The binder covered a largely helical surface of the TubC N-terminal docking domain-containing protein from Comamonadaceae, where aromatic and aliphatic side chains lay among several acidic ones. All structures and binding effects described here were predicted by computation, and none was measured.

Target sequence: MTPESILELLWAQGFTVCLVERYRLAVSPASTLQDSQRELLRANKAAIVAALREADSIIADLLKAAMLACDHHGDNPAAREAMCADCLATPPHLRADLLAHFKQTYRGQA

Starting binder: MPKSIKERFEENFIKKLDKFSDDSKKFFISALIVAIKKLLERPEGLTEEELEEYKEVKEELEERL

This is the structural model for those sequences.
């Protein structure tokens, strides 16, 4: 399985996996992880960390594209804050596809 | 009871969409629909039940456009 597929699978099963201190995985809720899920994370840790780092590197671009959209829509500060929160809440496995679509929406604005 | 994909989308995205302007809501929903469509083209690791839930979420998002 690819690391993106593992992150997707765990998210679908009700878990949030995030990167701590750029090298450690934090899983929430940890108390409900089964042994098979723990082993999947352990066996693929390096690949999952690399994928999360890539997903973290995308966040700045995702927020920039989202704020450009908010500029076009005339959003107030509270709406912009909600947009940022939703961008940050996006599961890592969805971020690349969201960014691609965000950039296409207003790419004609030069 | 474990949270379903539908409940995860509701909690993380759909419930929060009311805070957006109408244009920004449609902007974000459109991006989610495309992301789910691409996921469904490459459904590695997901069960048939999970795939059906993604399809249901996509349909709900399309209705909200």
């Amino acid at each position: 399985m690819t690391p993106e597929s593992i992150l997707e699978l765990l998210w679908a099963q009700g878990f949030t996996v995030c990167l701590v201190e750029r090298y450690r995985l934090a899983v929430s809720p940890a108390s409900t992880l089964q042994d098979s899920q723990r082993e999947l994370l352990r066996a693929n840790k390096a690949a999952i960390v690399a994928a999360l780092r890539e997903a973290d590197s995308i966040i700045a671009d995702l927020l920039k594209a989202a704020m450009l959209a908010c500029d076009h829509h005339g959003d107030n500060p509270a709406a912009r804050e909600a947009m940022c929160a939703d961008c940050l809440a996006t599961p890592p496995h969805l971020r690349a596809d969201l960014l691609a679509h965000f950039k296409q929406t207003y790419r004609g604005q030069a | 009871m474990p949270k379903s994909i539908k409940e995860r989308f509701e909690e993380n995205f759909i419930k929060k969409l009311d805070k957006f302007s109408d244009d920004s809501k449609k902007f974000f929903i459109s991006a989610l629909i495309v992301a789910i469509k691409k996921l469904l083209e490459r459904p590695e690791g997901l069960t048939e039940e999970e795939l059906e839930e993604y399809k249901e979420v996509k349909e709900e998002l399309e209705e909200r456009l």

The binder's first helix reached target W11 and the stretch from D86 to P91, its second lay against target H73, L98 and F102, and the loop between them met target D75 and M83. Each step tested two binder substitutions against the parent, the best design so far, which was retained unless stated otherwise. Residues belong to the binder unless labelled as the target's.

## Step 1: I5D and S24N

With I5D and S24N, binding was predicted to be severely compromised. I5 had rested on target A12, and S24 had hydrogen-bonded to target H73 and D75. The variant could not be placed reliably, so a charge at a nonpolar contact and crowding of the serine site both remained possible causes.

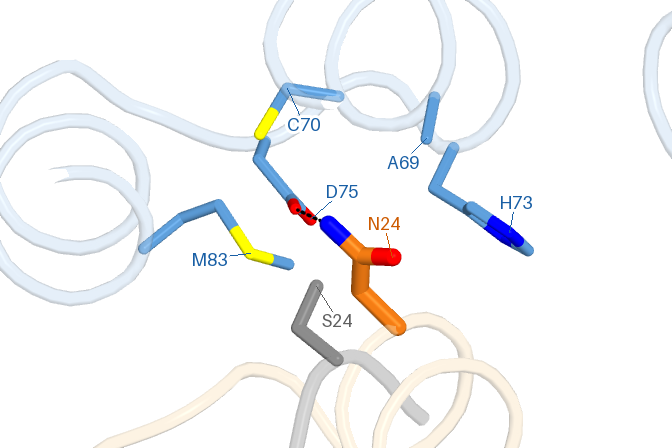
S24N near target H73 and D75, with the old side chain gray, the new one orange and target residues blue. Here and below, any dashes link polar atoms that lie close in one sampled model; the text follows the consensus of the predictions, so the two can differ.

## Step 2: F20W and D23N

When F20W and D23N were introduced, the computed verdict for binding was impairment. Position 20 kept target A82, M83 and D86, and position 23 kept target H73. Nearby, K16 lost target D86 and K19 lost target A82, perhaps because the larger indole displaced them.

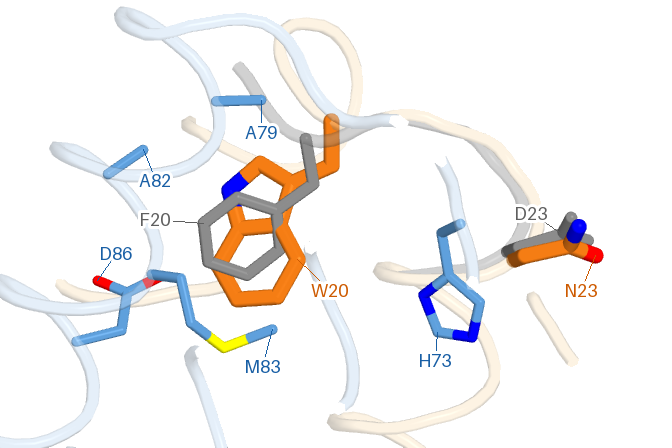
F20W and D23N with target H73, A82, M83 and D86.

## Step 3: A31M and E44T

After A31M and E44T, predicted affinity was lower. M31 met target L98, H101 and F102 as alanine had, while position 44 stayed peripheral. F27 lost target M83 and F28 lost target F102, suggesting that methionine crowded its neighbours.

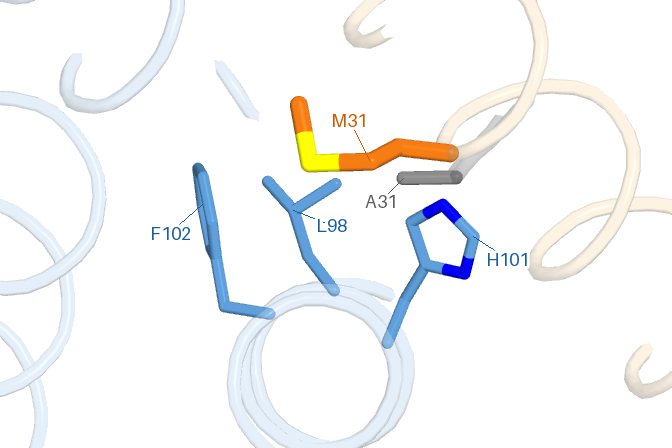
A31M with target L98, H101 and F102.

## Step 4: F20Y and L39E

F20Y and L39E seemed to leave modelled affinity about where it was. Y20 added hydrogen bonds to target D86 and the backbone of target A82. E39, replacing a leucine that had touched target E8, brought negative charge near target E8 and D97. The two effects may have cancelled.

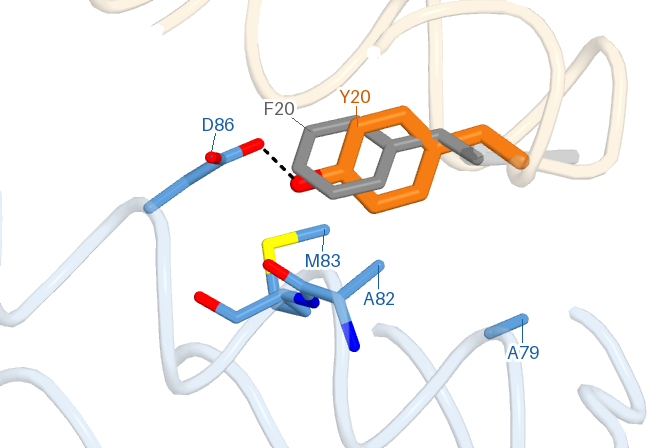
F20Y with target A82, M83 and D86.

## Step 5: S21V and F27I

S21V and F27I were expected to compromise binding. Valine removed the hydrogen bond from S21 to target D75. I27 kept target F102, T105 and Y106 but lost target A66, A69, H73 and M83, which the phenyl ring had reached. Either loss could have been responsible.

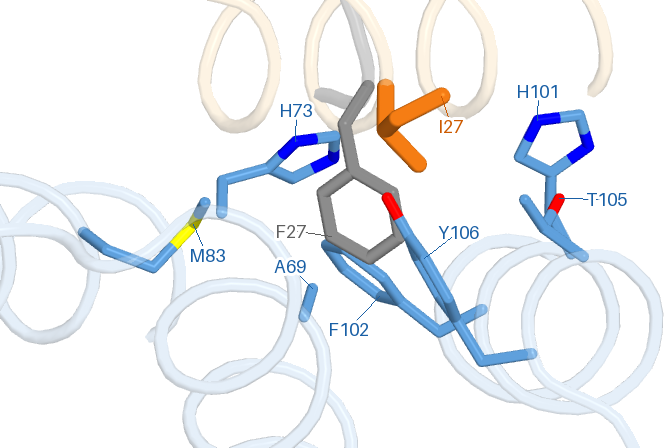
F27I with target A69, H73, M83, F102 and Y106.

## Step 6: F13Y and S21I

For F13Y and S21I, the predicted verdict was impaired binding. Y13 exchanged packing against target A89, T90 and P91 for contact with target D86 and hydrogen bonds to the target backbone. Isoleucine, lacking a hydroxyl, gave up the bond from S21 to target D75, and the new bonds apparently did not compensate.

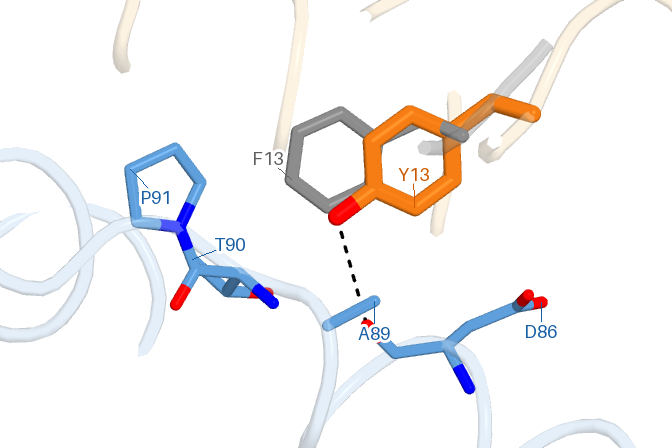
F13Y with target D86, A89, T90 and P91.

## Step 7: R8M and F27M

After R8M and F27M, computed affinity was much lower. R8 had hydrogen-bonded to target T16 and the backbone of target W11 and F15, whereas methionine, with no side-chain donor, merely touched target W11. M27 retained only target F102 and Y106, so both helices probably lost anchorage.

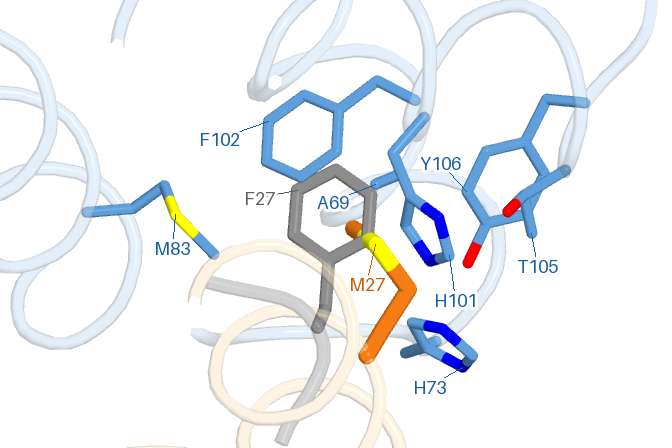
F27M with target H73, M83, F102 and Y106.

## Step 8: D23E and F27M

D23E and F27M appeared to leave predicted affinity lower. E23 preserved the charge and the contact with target H73, but M27 fell short of target A66, H73 and M83. Removal of the ring was the likelier cause, although it was not tested alone.

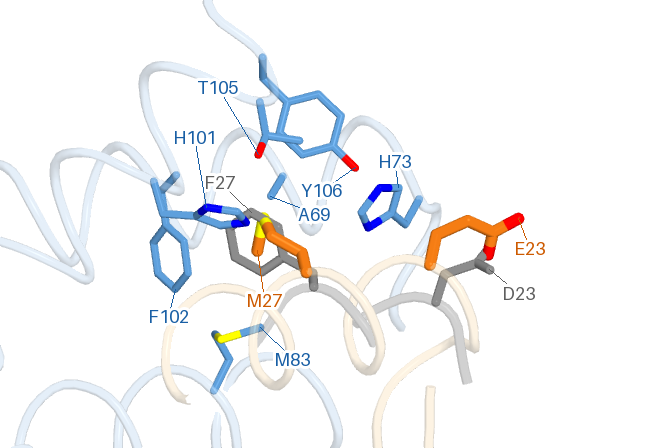
F27M and D23E with target A69, H73, F102 and Y106.

## Step 9: S24Y and L32K

With S24Y and L32K, modelled binding was compromised. The binder adopted a different pose: Y24 met target L98 instead of bonding to target H73 and D75, and position 32 moved from target L98 to target W11. The original arrangement may have accommodated the added bulk or charge poorly.

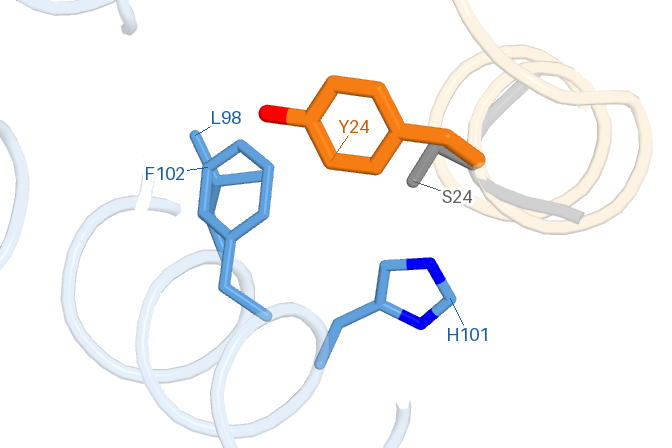
S24Y with target L98, H101 and F102, the old binder superposed on the new pose.

## Step 10: N12Y and F27M

When N12Y and F27M were introduced, the prediction was impaired binding. Position 12 only grazed the target before and after, while M27 lost target A66, M83 and T105. A flexible thioether again seemed a poor replacement for a flat ring.

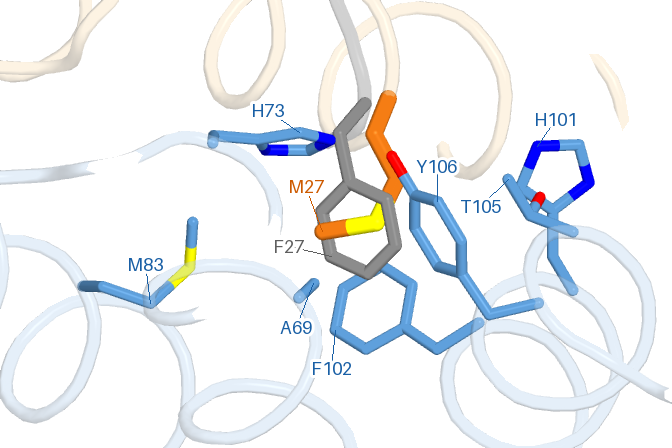
F27M with target A69, M83, F102 and T105.

## Step 11: R42A and L46R

After R42A and L46R, predicted affinity was about the same. R42 had only brushed target D97, and A42 made no stable contact. R46 added a salt bridge to target E8, which leucine had simply touched, but loss of the bridge between K38 and target D97 may have offset it.

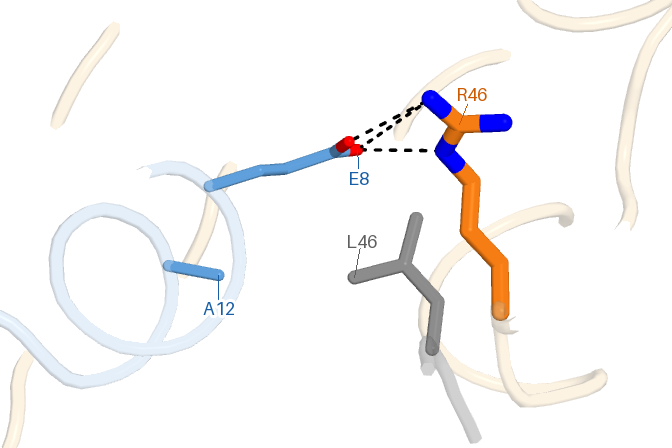
L46R with target E8 and A12.

## Step 12: F13W and F20M

F13W and F20M seemed to leave computed affinity essentially unchanged. W13 kept the phenylalanine's partners and added target W11 and D86, including a hydrogen bond to the latter's backbone. M20 still lay against target A82, M83 and D86. The contacts did not explain the absence of a gain.

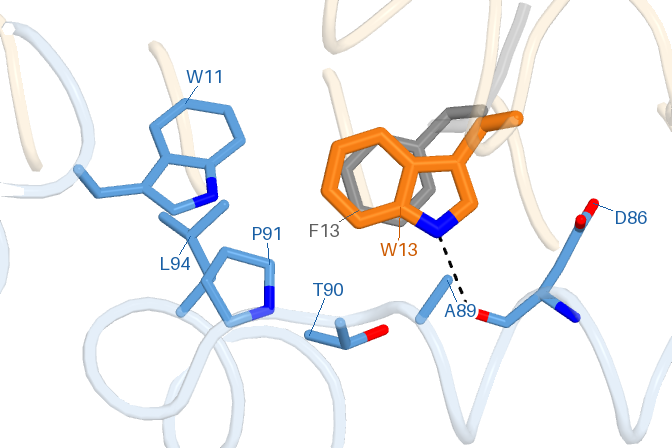
F13W with target W11, D86, A89, T90 and P91.

## Step 13: K16R and E44L

With K16R and E44L, binding was predicted to improve, and this variant became the parent. K16 had only leaned on target D86, whereas R16 formed a salt bridge with it and reached target A85. L44 settled against target E8, replacing a glutamate that had scarcely touched it. Better charge pairing at either site could have contributed.

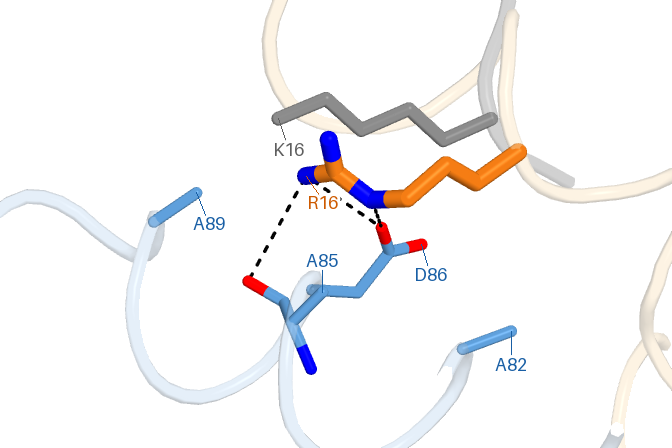
K16R with target A82, A85 and D86.

## Step 14: S21V and L32K

For S21V and L32K, the computed verdict on binding was severe impairment. S21 had bonded to target D75 and L32 had rested on target L98, but no reliable placement emerged for the variant. Removing a hydroxyl and charging a hydrophobic contact were both plausible causes.

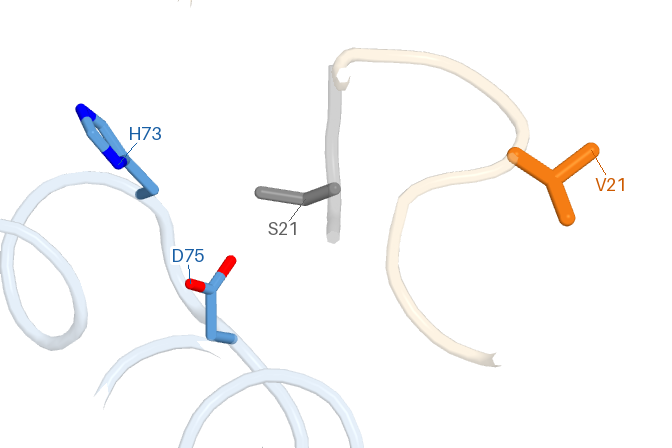
S21V with target H73 and D75, the variant superposed on the parent's pose.

## Step 15: F28W and L46A

After F28W and L46A, modelled affinity was lower. W28 gained a hydrogen bond to target D86 but lost target L98, and R16 and F20 lost their packing with target D86, possibly through crowding. A46 traded leucine's packing against target E8 and L9 for a backbone hydrogen bond to target E8.

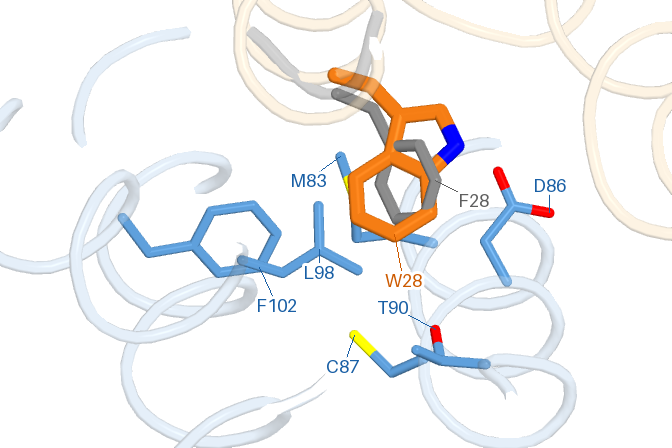
F28W with target M83, D86, L98 and F102.

## Step 16: F13I and S30E

F13I and S30E appeared to leave predicted affinity higher, and both were carried into the new parent. I13 kept target D86 and A89 while releasing target T90 and P91, and position 30 still only skimmed target H101. Elsewhere, I5 gained target W11, A35 gained target L94, and R8 recovered its bond to the backbone of target F15, lost in step 13. The smaller isoleucine may have let the helices seat better, though its effect was not isolated.

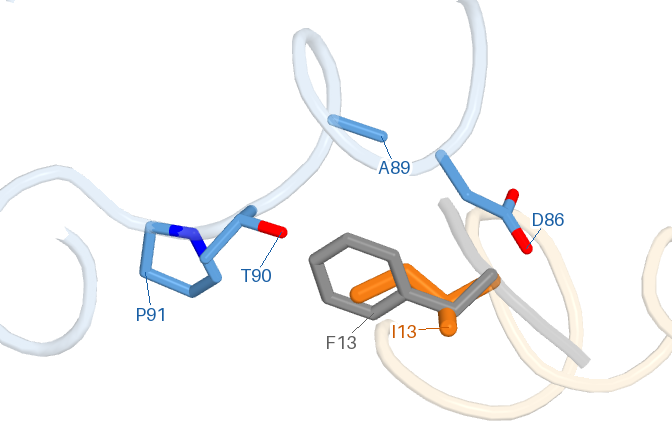
F13I with target D86, A89, T90 and P91.

## Step 17: F20M and F27V

F20M and F27V were predicted to compromise binding. M20 kept the same partners, whereas the short V27 reached only target F102 and Y106, losing target A69, H73, M83 and T105. Since F20M had been tolerated alongside F13W, valine was the more probable cause.

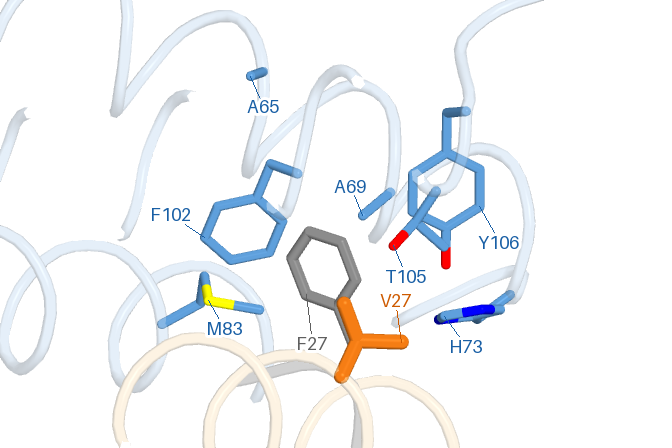
F27V with target A69, H73, M83, F102 and Y106.

## Step 18: R8W and I13K

When R8W and I13K were introduced, the predicted verdict was greatly impaired binding. W8 abandoned the arginine's hydrogen bonds around target W11 and lay instead on target A89, T90 and P91. K13 lost target D86 and A89 without finding a stable partner, consistent with displacement of the first helix.

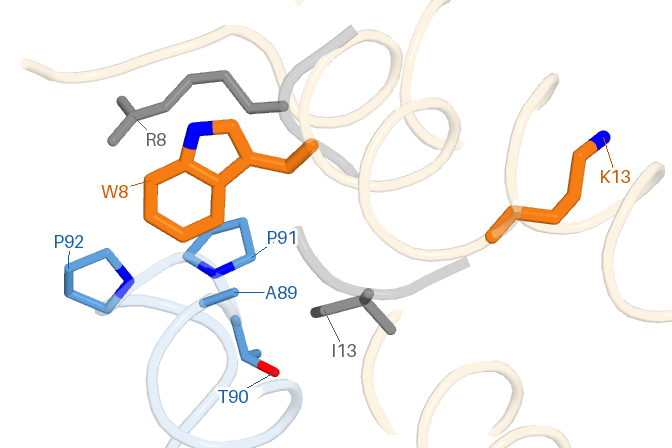
R8W and I13K with target A89, T90 and P91, the old binder superposed on the new pose.

## Resulting design and target preferences

The best design carried F13I, K16R, S30E and E44L. It was predicted to bind far better than the starting binder, with a confidently modelled interface.

Final binder: MPKSIKERFEENIIKRLDKFSDDSKKFFIEALIVAIKKLLERPLGLTEEELEEYKEVKEELEERL

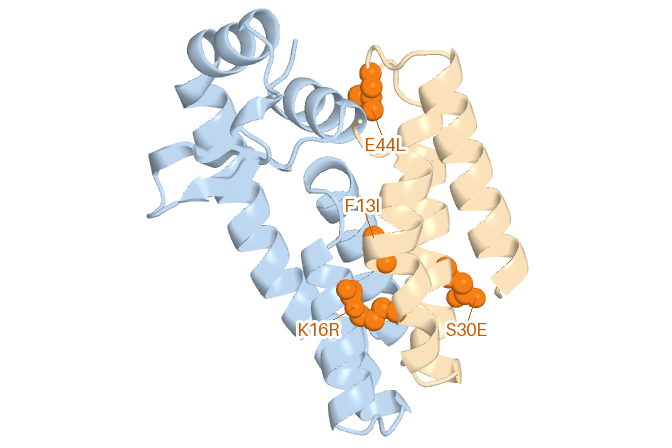
The final complex, with the target pale blue, the binder pale orange and the side chains from F13I, K16R, S30E and E44L as orange spheres.

Because substitutions came in pairs, individual preferences remained inferences. The predictions favored a hydrophobic core on the second helix: phenylalanine at 27 spanning target A69 to Y106, with phenylalanine at 28, a small residue at 31 and leucine at 32 around target L98. They also favored polar anchors beside it, namely arginine at 8 for the target backbone at W11 and F15, serines at 21 and 24 for target D75 and H73, and arginine at 16 for target D86. Isoleucine at 13 and leucine at 44 accompanied gains, while position 20 appeared to tolerate tyrosine or methionine.

The predictions disfavored aliphatic residues or methionine at 27, removal of the hydrogen-bonding groups at 8 or 21, tryptophan at 20 or 28, extra bulk at 24 or 31, and charged replacements at the nonpolar positions 5, 13 and 32.